User: What is the target, and where is the site?

Expert: It is an Ig-like domain-containing protein from Salmoninae, possibly just one domain of it. The site spans several β-strands and nearby loops. Every structure and binding effect here is computed, not measured.

User: The target sequence is GEPSMELLLVPNEELSGSGTQKLMCSGRGFNPQIKWLSGSNQRSAADNERRMREDGHVAVTSHITVTQQEWNEGKDFICEVIDKDLQKIVRKSTSLCTGSL

The starting binder, a nanobody, is QVQLVESGGGLVQPGGSLRLSCAASRSLSDFDELGWYRQAPGKERESVASHYPGRPPSYADSVKGRFTISRDNAKNTVYLQMNSLKPEDTAVYYCTTQEYGSEELSWGQGTQVTVSS

A model of the two together, with the target as the first chain:
């Protein structure tokens, strides 16, 4: 096994015209953790949730909010899912240029 | 799969320089990202530098201006030039690669860098 993950853009209805973009990352594994990066710099999450699934695997979900300026500048935002028990890191990135537009 | 072998670590005084090398067993053109992470004793691994095809490299703020990532495609080698080294740069440095379409990073065994007076 290896951890699995998804990285998604959250629809604008949650932004309320604030000029921000919300990203969501989810991961699954034995002991998964989520870390967010902008380039090589770690970024604090808006929230985190951890849940044991019925199959005994652990699922984690995390969100960040990025400003319109950062998004429009084309910065890469990276979600890393780190599983210490599997000793593996998986990651996915998104930006204005790659993620949806 | 890819094998990554780091070298060039060692003991150096503050203010000194080291150049780390990472030999890859495959062409560097197979990878979406080439990078360096480090792990100091008792700390989590942290990203230090990343190199992307066709885009400027990224650096952690703590090393920006002092460290430079580069590559030599003919030798299948990634480099990290480390200048103006500080004691807080002491760590095991790991080379990483990520294939196109893959979410998993491949890691080398690491090379120790120790900065002390």
């Amino acid at each position: 096994g290896e951890p699995s993950m998804e990285l998604l853009l959250v629809p604008n209805e949650e932004l309320s015209g604030s000029g921000t973009q919300k990203l969501m990352c989810s991961g699954r594994g034995f002991n998964p953790q989520i870390k967010w990066l902008s380039g090589s710099n770690q970024r604090s999450a808006a929230d985190n949730e951890r849940r044991m699934r019925e199959d005994g695997h652990v699922a984690v979900t995390s969100h960040i909010t990025v400003t319109q300026q950062e998004w429009n500048e084309g910065k890469d935002f990276i979600c890393e899912v780190i599983d210490k028990d599997l000793q593996k890191i998986v990651r996915k990135s998104t930006s204005l240029c790659t993620g949806s537009l | 799969q890819v094998q990554l072998v780091e070298s060039g670590g060692g003991l150096v005084q503050p203010g000194g320089s080291l150049r780390l090398s990472c030999a890859a067993s495959r062409s560097l053109s197979d990878f979406d990202e080439l990078g360096w992470y480090r792990q100091a004793p008792g700390k989590e691994r942290e990203s230090v530098a990343s190199h992307y095809p066709g885009r400027p490299p990224s650096y952690a703020d703590s090393v920006k201006g002092r460290f430079t990532i580069s590559r030599d495609n003919a030798k299948n080698t990634v480099y990290l030039q480390m200048n103006s080294l500080k004691p807080e740069d002491t760590a095991v440095y790991y080379c990483t690669t990520q294939e196109y379409g893959s979410e998993e990073l491949s890691w080398g065994q690491g090379t120790q860098v120790t900065v002390s007076s």

Both chains are numbered sequentially, without an antibody numbering scheme. Calling the best design so far the template, describe how E104F, in the binder's CDR3, binds compared with it.

Expert: The starting template has no reliable pose, so E104 has no known partner. The variant is predicted to bind more weakly, and the aromatic ring brings no dependable placement.

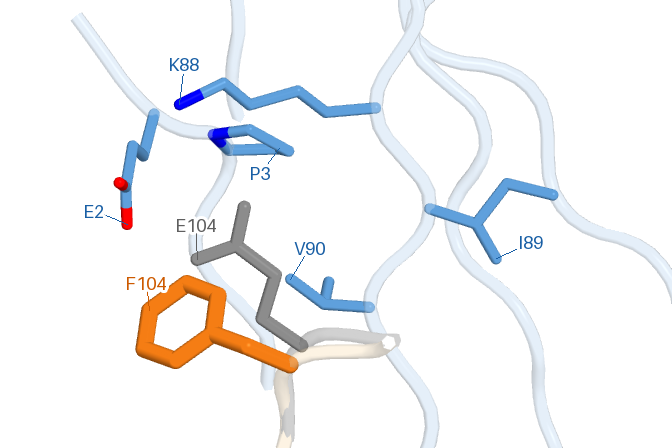
E104F near target E2, K88, I89 and V90, with the old side chain gray, the new one orange and target residues blue. Dashes in these pictures mark polar contacts in a single prediction; a bond that most other predictions lack is treated as absent in the text.

User: Would S58G+E104R, in CDR2 and CDR3, be worth keeping?

Expert: Neither original residue has defined contacts. Predicted binding declines, so no. The pose remains uncertain, and removing the serine side chain cannot be judged separately from reversing the charge.

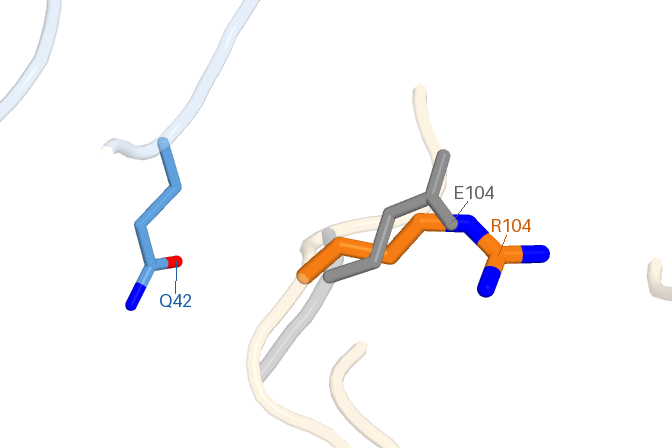
E104R near target Q42, with the old binder laid onto the new pose.

User: What does E104I do to binding strength?

Expert: Replacing the same unplaced glutamate lowers predicted strength. The branched hydrophobic side chain yields no trustworthy contacts to explain why.

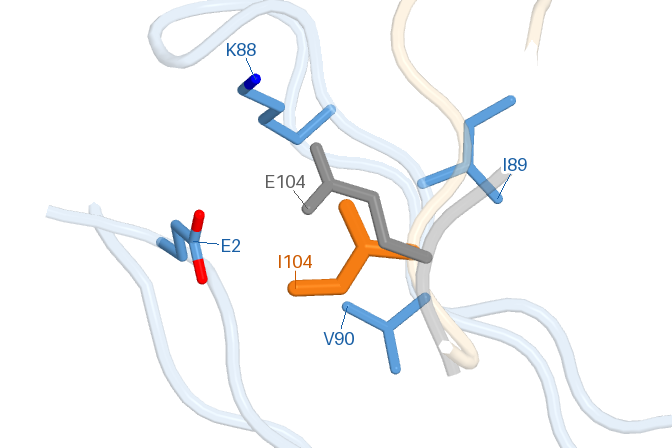
E104I with target E2, K88, I89 and V90.

User: How does E33D+L105R, in CDR1 and CDR3, compare?

Expert: E33 and L105 also lack assignable partners. The design is predicted to bind more weakly and still has no settled pose. Either the shorter acid or the new positive charge could be responsible.

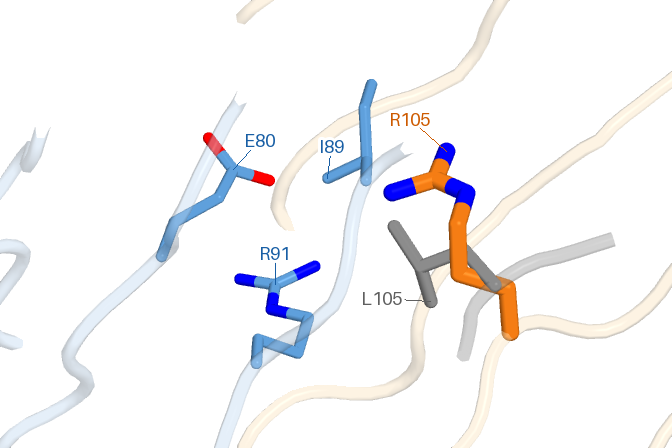
L105R with target E80, I89 and R91.

User: Is E104W worth adopting?

Expert: The glutamate's surroundings are still unknown, and computed binding declines with tryptophan, so no. The larger ring system does not anchor the nanobody.

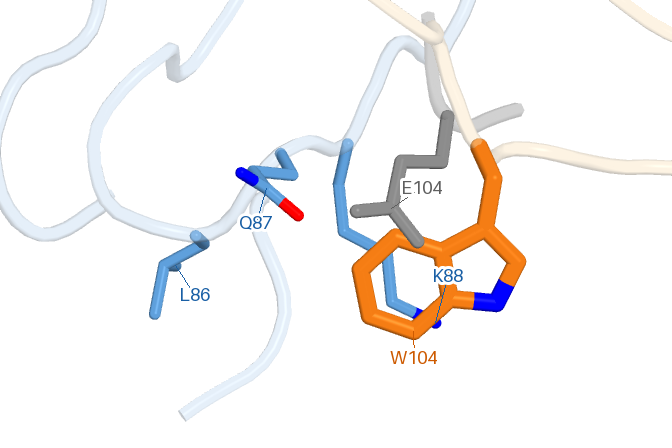
E104W near target L86, Q87 and K88, with the old binder laid onto the new pose.

User: What is the impact of E104D?

Expert: It shortens that unplaced side chain by one carbon, and predicted strength decreases. Keeping the negative charge seems insufficient, though there is no reliable pose to interpret.

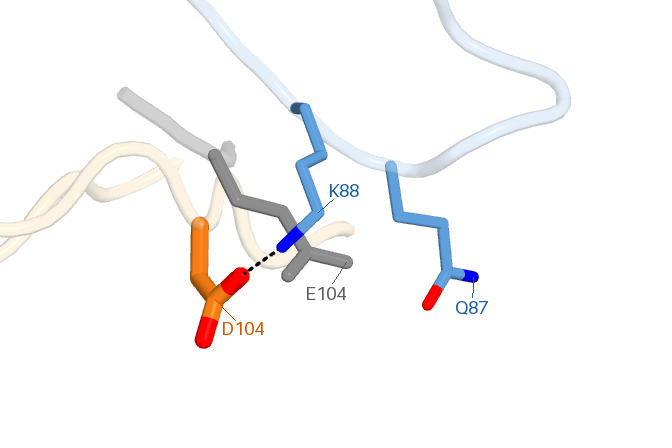
E104D near target Q87 and K88, with the old binder laid onto the new pose.

User: Describe how S58A binds relative to the template.

Expert: S58 has no established partner, and the variant is predicted to bind more weakly. With the pose unresolved, the lost hydroxyl cannot be tied to any interaction. The starting sequence remains the template.

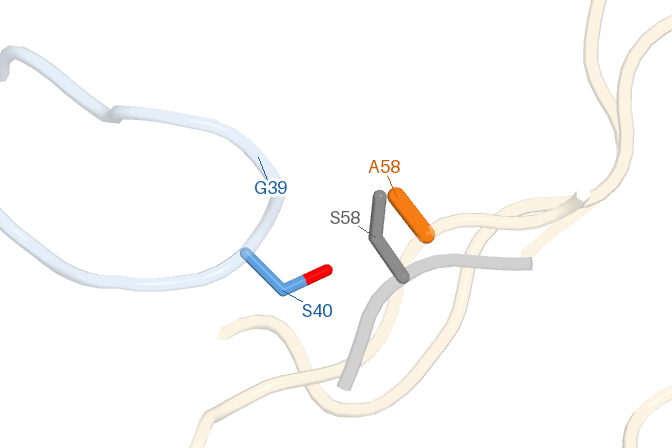
S58A with target G39 and S40.

User: Would E33N be worth keeping?

Expert: E33 has no defined contact. Predicted binding improves greatly, so yes, and this becomes the template. A credible pose appears, in which N33 only grazes target R91. So slight a contact does not explain the gain. Perhaps a neutral amide lets the neighboring loops settle where an acid does not.

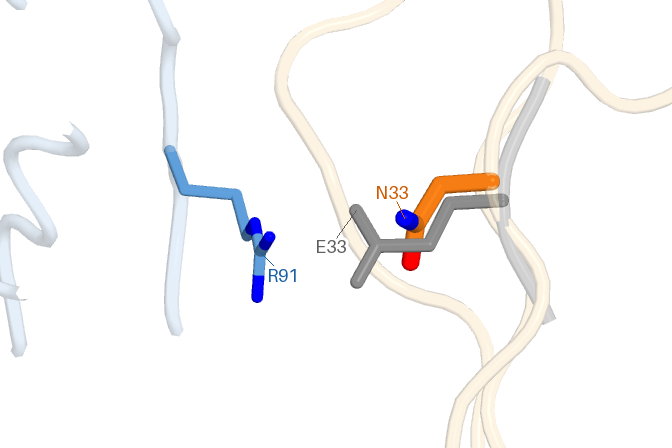
E33N with target R91.

User: What impact does S50Y, in CDR2, have?

Expert: S50 lightly brushes target S40 and R91. Predicted strength is essentially unaffected, so the template stays. Y50 lies against target G39, S40, D76, I78 and R91 and hydrogen-bonds to D76, but binder S58 loses its packing on G39. The gains and the loss may cancel.

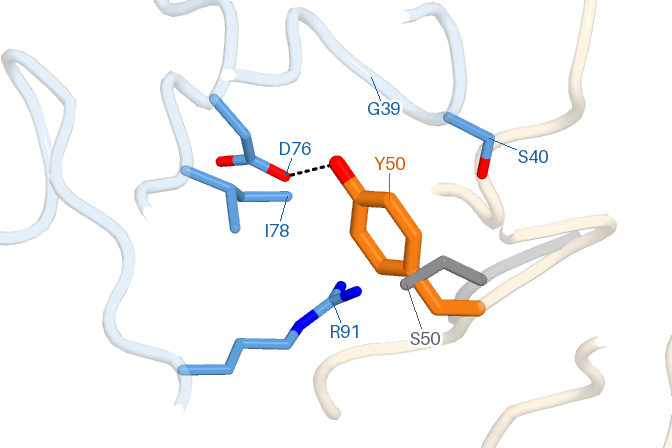
S50Y with target G39, S40, D76, I78 and R91.

User: How does E103D, in CDR3, compare?

Expert: E103 rests on target M5 and V90, and its backbone hydrogen-bonds to that of R91. The variant is predicted to bind more tightly and becomes the template, carrying E33N+E103D.

D103 keeps those contacts and adds packing and a salt bridge with target K92. With the backbone held against the target strand, the shorter side chain probably places its carboxylate better for the lysine.

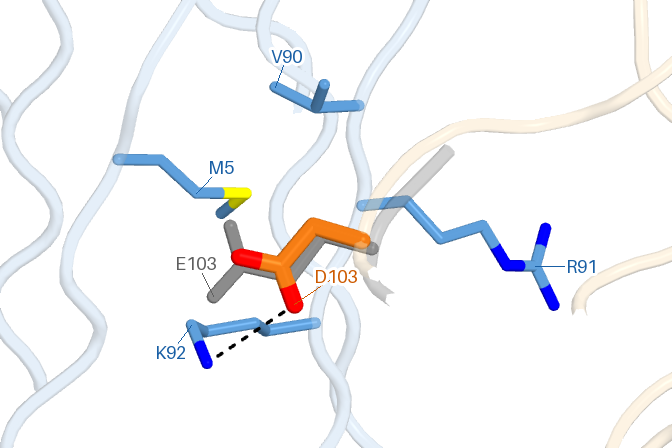
E103D with target M5, V90, R91 and K92.

User: Should E104K be adopted?

Expert: In this template, E104 leans on target K88. Predicted binding declines sharply, so no. K104 instead packs and forms a salt bridge with target E2. Elsewhere, binder E44 and R45 lose their salt bridge and backbone hydrogen bond to target K35, and binder S58 loses its hydrogen bond to S40.

A positive charge beside K88 is plausibly unfavorable and may shift the whole nanobody. One new salt bridge need not repay losses across an interface.

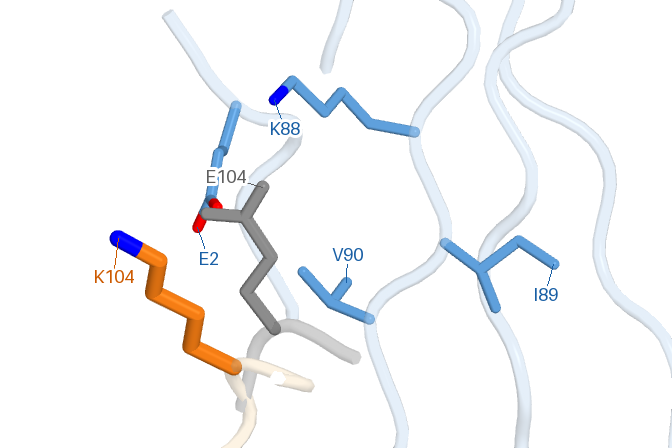
E104K with target E2, K88, I89 and V90.

User: What does E99L, also in CDR3, do to binding?

Expert: E99 makes no persistent contact with the target. Predicted strength is about the same, and the template is unchanged. L99 finds no lasting partner either, which probably explains why exchanging an acid for a hydrophobic residue matters so little.

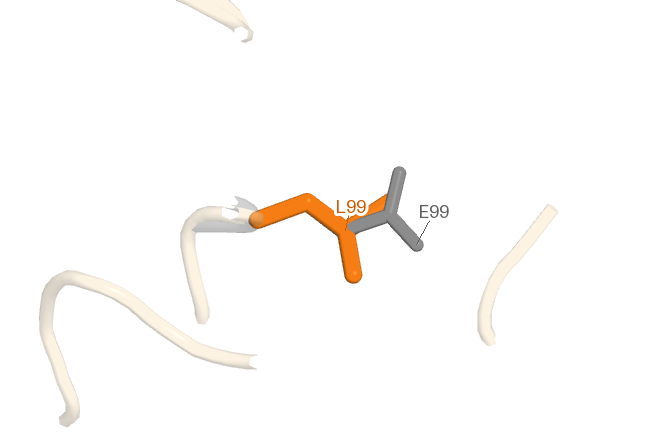
E99L, with no target residue close enough to be drawn.

User: Describe how S50Y+S58T compares with the template.

Expert: Here S50 hydrogen-bonds to target R91, while S58 touches G39 and hydrogen-bonds to S40. The design is predicted to bind more tightly, and both substitutions join the template.

Y50 packs against target G39, D76 and I78 and hydrogen-bonds to D76. T58 retains the G39 contact without the bond to S40. Binder A60 now rests on S40, and binder Q98 packs against and hydrogen-bonds to R91. Hydrogen bonds from binder Y37 to R91 and binder R55 to the G74 backbone disappear.

Threonine may preserve the G39 packing that serine loses beside tyrosine. However, S58T is not tested alone, and the single S50Y design lacks D103, so the credit belongs to the pair.

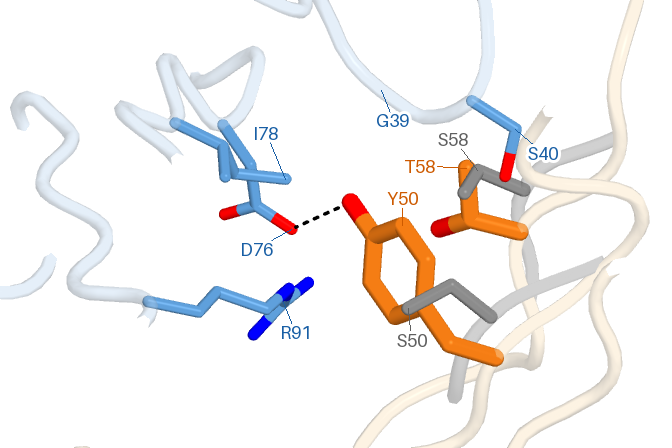
S50Y+S58T with target G39, S40, D76, I78 and R91.

User: Would L105A be worth keeping?

Expert: L105 packs against target I89 and R91 and shares a backbone hydrogen bond with I89. Predicted binding declines steeply, so no. The alanine variant has no reliable pose at all. A methyl group probably cannot replace leucine's coverage of I89 and the nonpolar stem of R91.

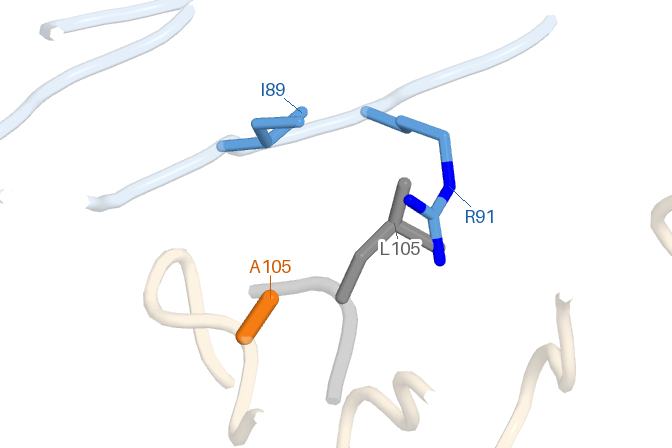
L105A with target I89 and R91.

User: What is the impact of L105I?

Expert: It replaces the same leucine, seated on I89 and R91, with an isomer. Predicted strength falls greatly. I105 keeps the backbone bond and the R91 contact but no longer packs on I89. Binder Y52 and Q98 lose their hydrogen bonds to R91, and Q98 its packing there. In exchange, binder Y37 bonds to R91 and Y50 touches S40.

Branching nearer the backbone seems to spoil the fit and rearrange the contacts around R91. Shape appears to matter as well as hydrophobicity.

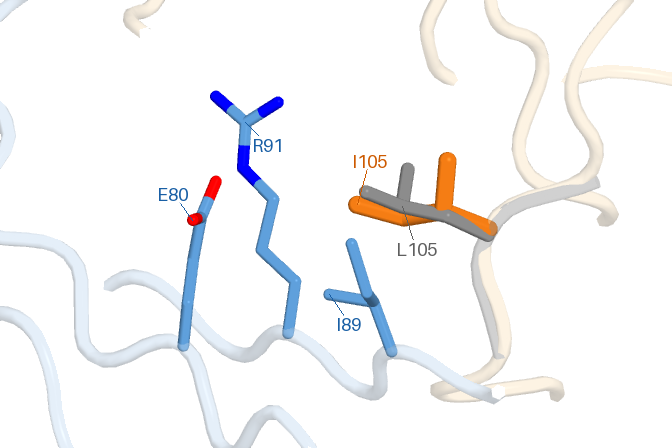
L105I with target E80, I89 and R91.

User: How does E104V compare?

Expert: E104 still rests against target K88. The variant is predicted to bind far more weakly. V104 touches target E2 instead, and binder Y37 gains a hydrogen bond to R91.

Glutamate's length and charge together may suit K88. That would fit aspartate also faring worse, as do the hydrophobic and basic replacements, although the designs without a pose offer weak evidence.

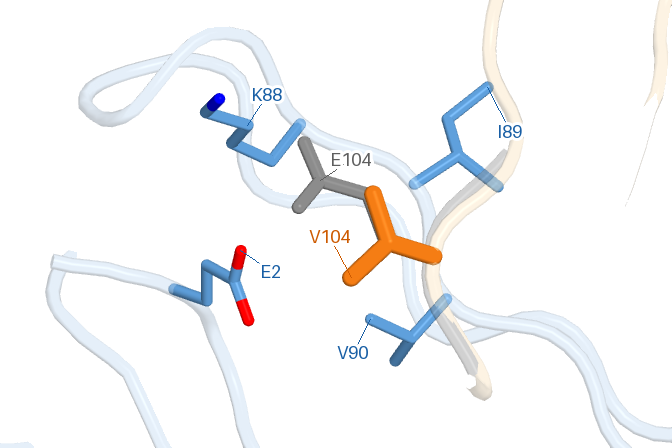
E104V with target E2, K88, I89 and V90.

User: Which design is best overall?

Expert: E33N+S50Y+S58T+E103D, which is predicted to bind far better than the start. Its modelled interface is moderately confident, and whether it really binds is unknown.

Its sequence is QVQLVESGGGLVQPGGSLRLSCAASRSLSDFDNLGWYRQAPGKERESVAYHYPGRPPTYADSVKGRFTISRDNAKNTVYLQMNSLKPEDTAVYYCTTQEYGSDELSWGQGTQVTVSS

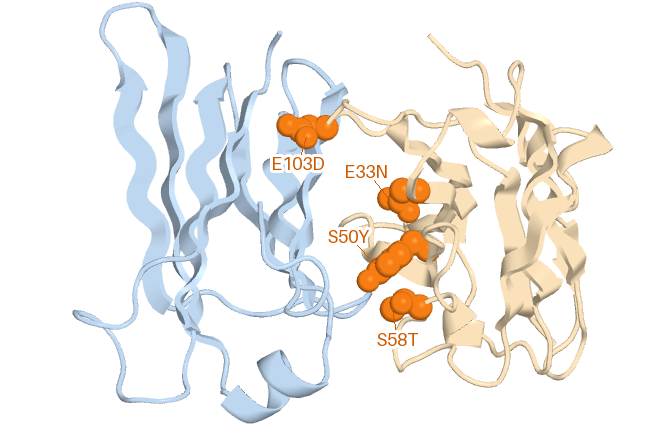
The whole final complex, with the target pale blue, the binder pale orange and side chains that differ from the start as orange spheres.

User: What does this target want from a binder?

Expert: The predictions favor a CDR3 that pairs its backbone with target I89 and R91. Along it, they favor a short acid at binder 103 for K92, glutamate at 104 beside K88, and leucine at 105 over I89 and R91. Binder Q98 and Y52 hydrogen-bond to R91, and W107 also covers I89.

They also favor neutral asparagine at binder 33, and tyrosine at 50 together with threonine at 58 against the patch formed by G39, D76 and I78. Supporting contacts, untested by substitution, include salt bridges from binder E44 to target K35 and binder R55 to D76, and hydrogen bonds from binder Y37, S47 and D61 to target E80, S40 and N41, respectively.

Binder position 99 tolerates leucine. The predictions argue against replacing E104, against shrinking L105 or moving its branch point, and against accepting a new local contact that costs established ones elsewhere.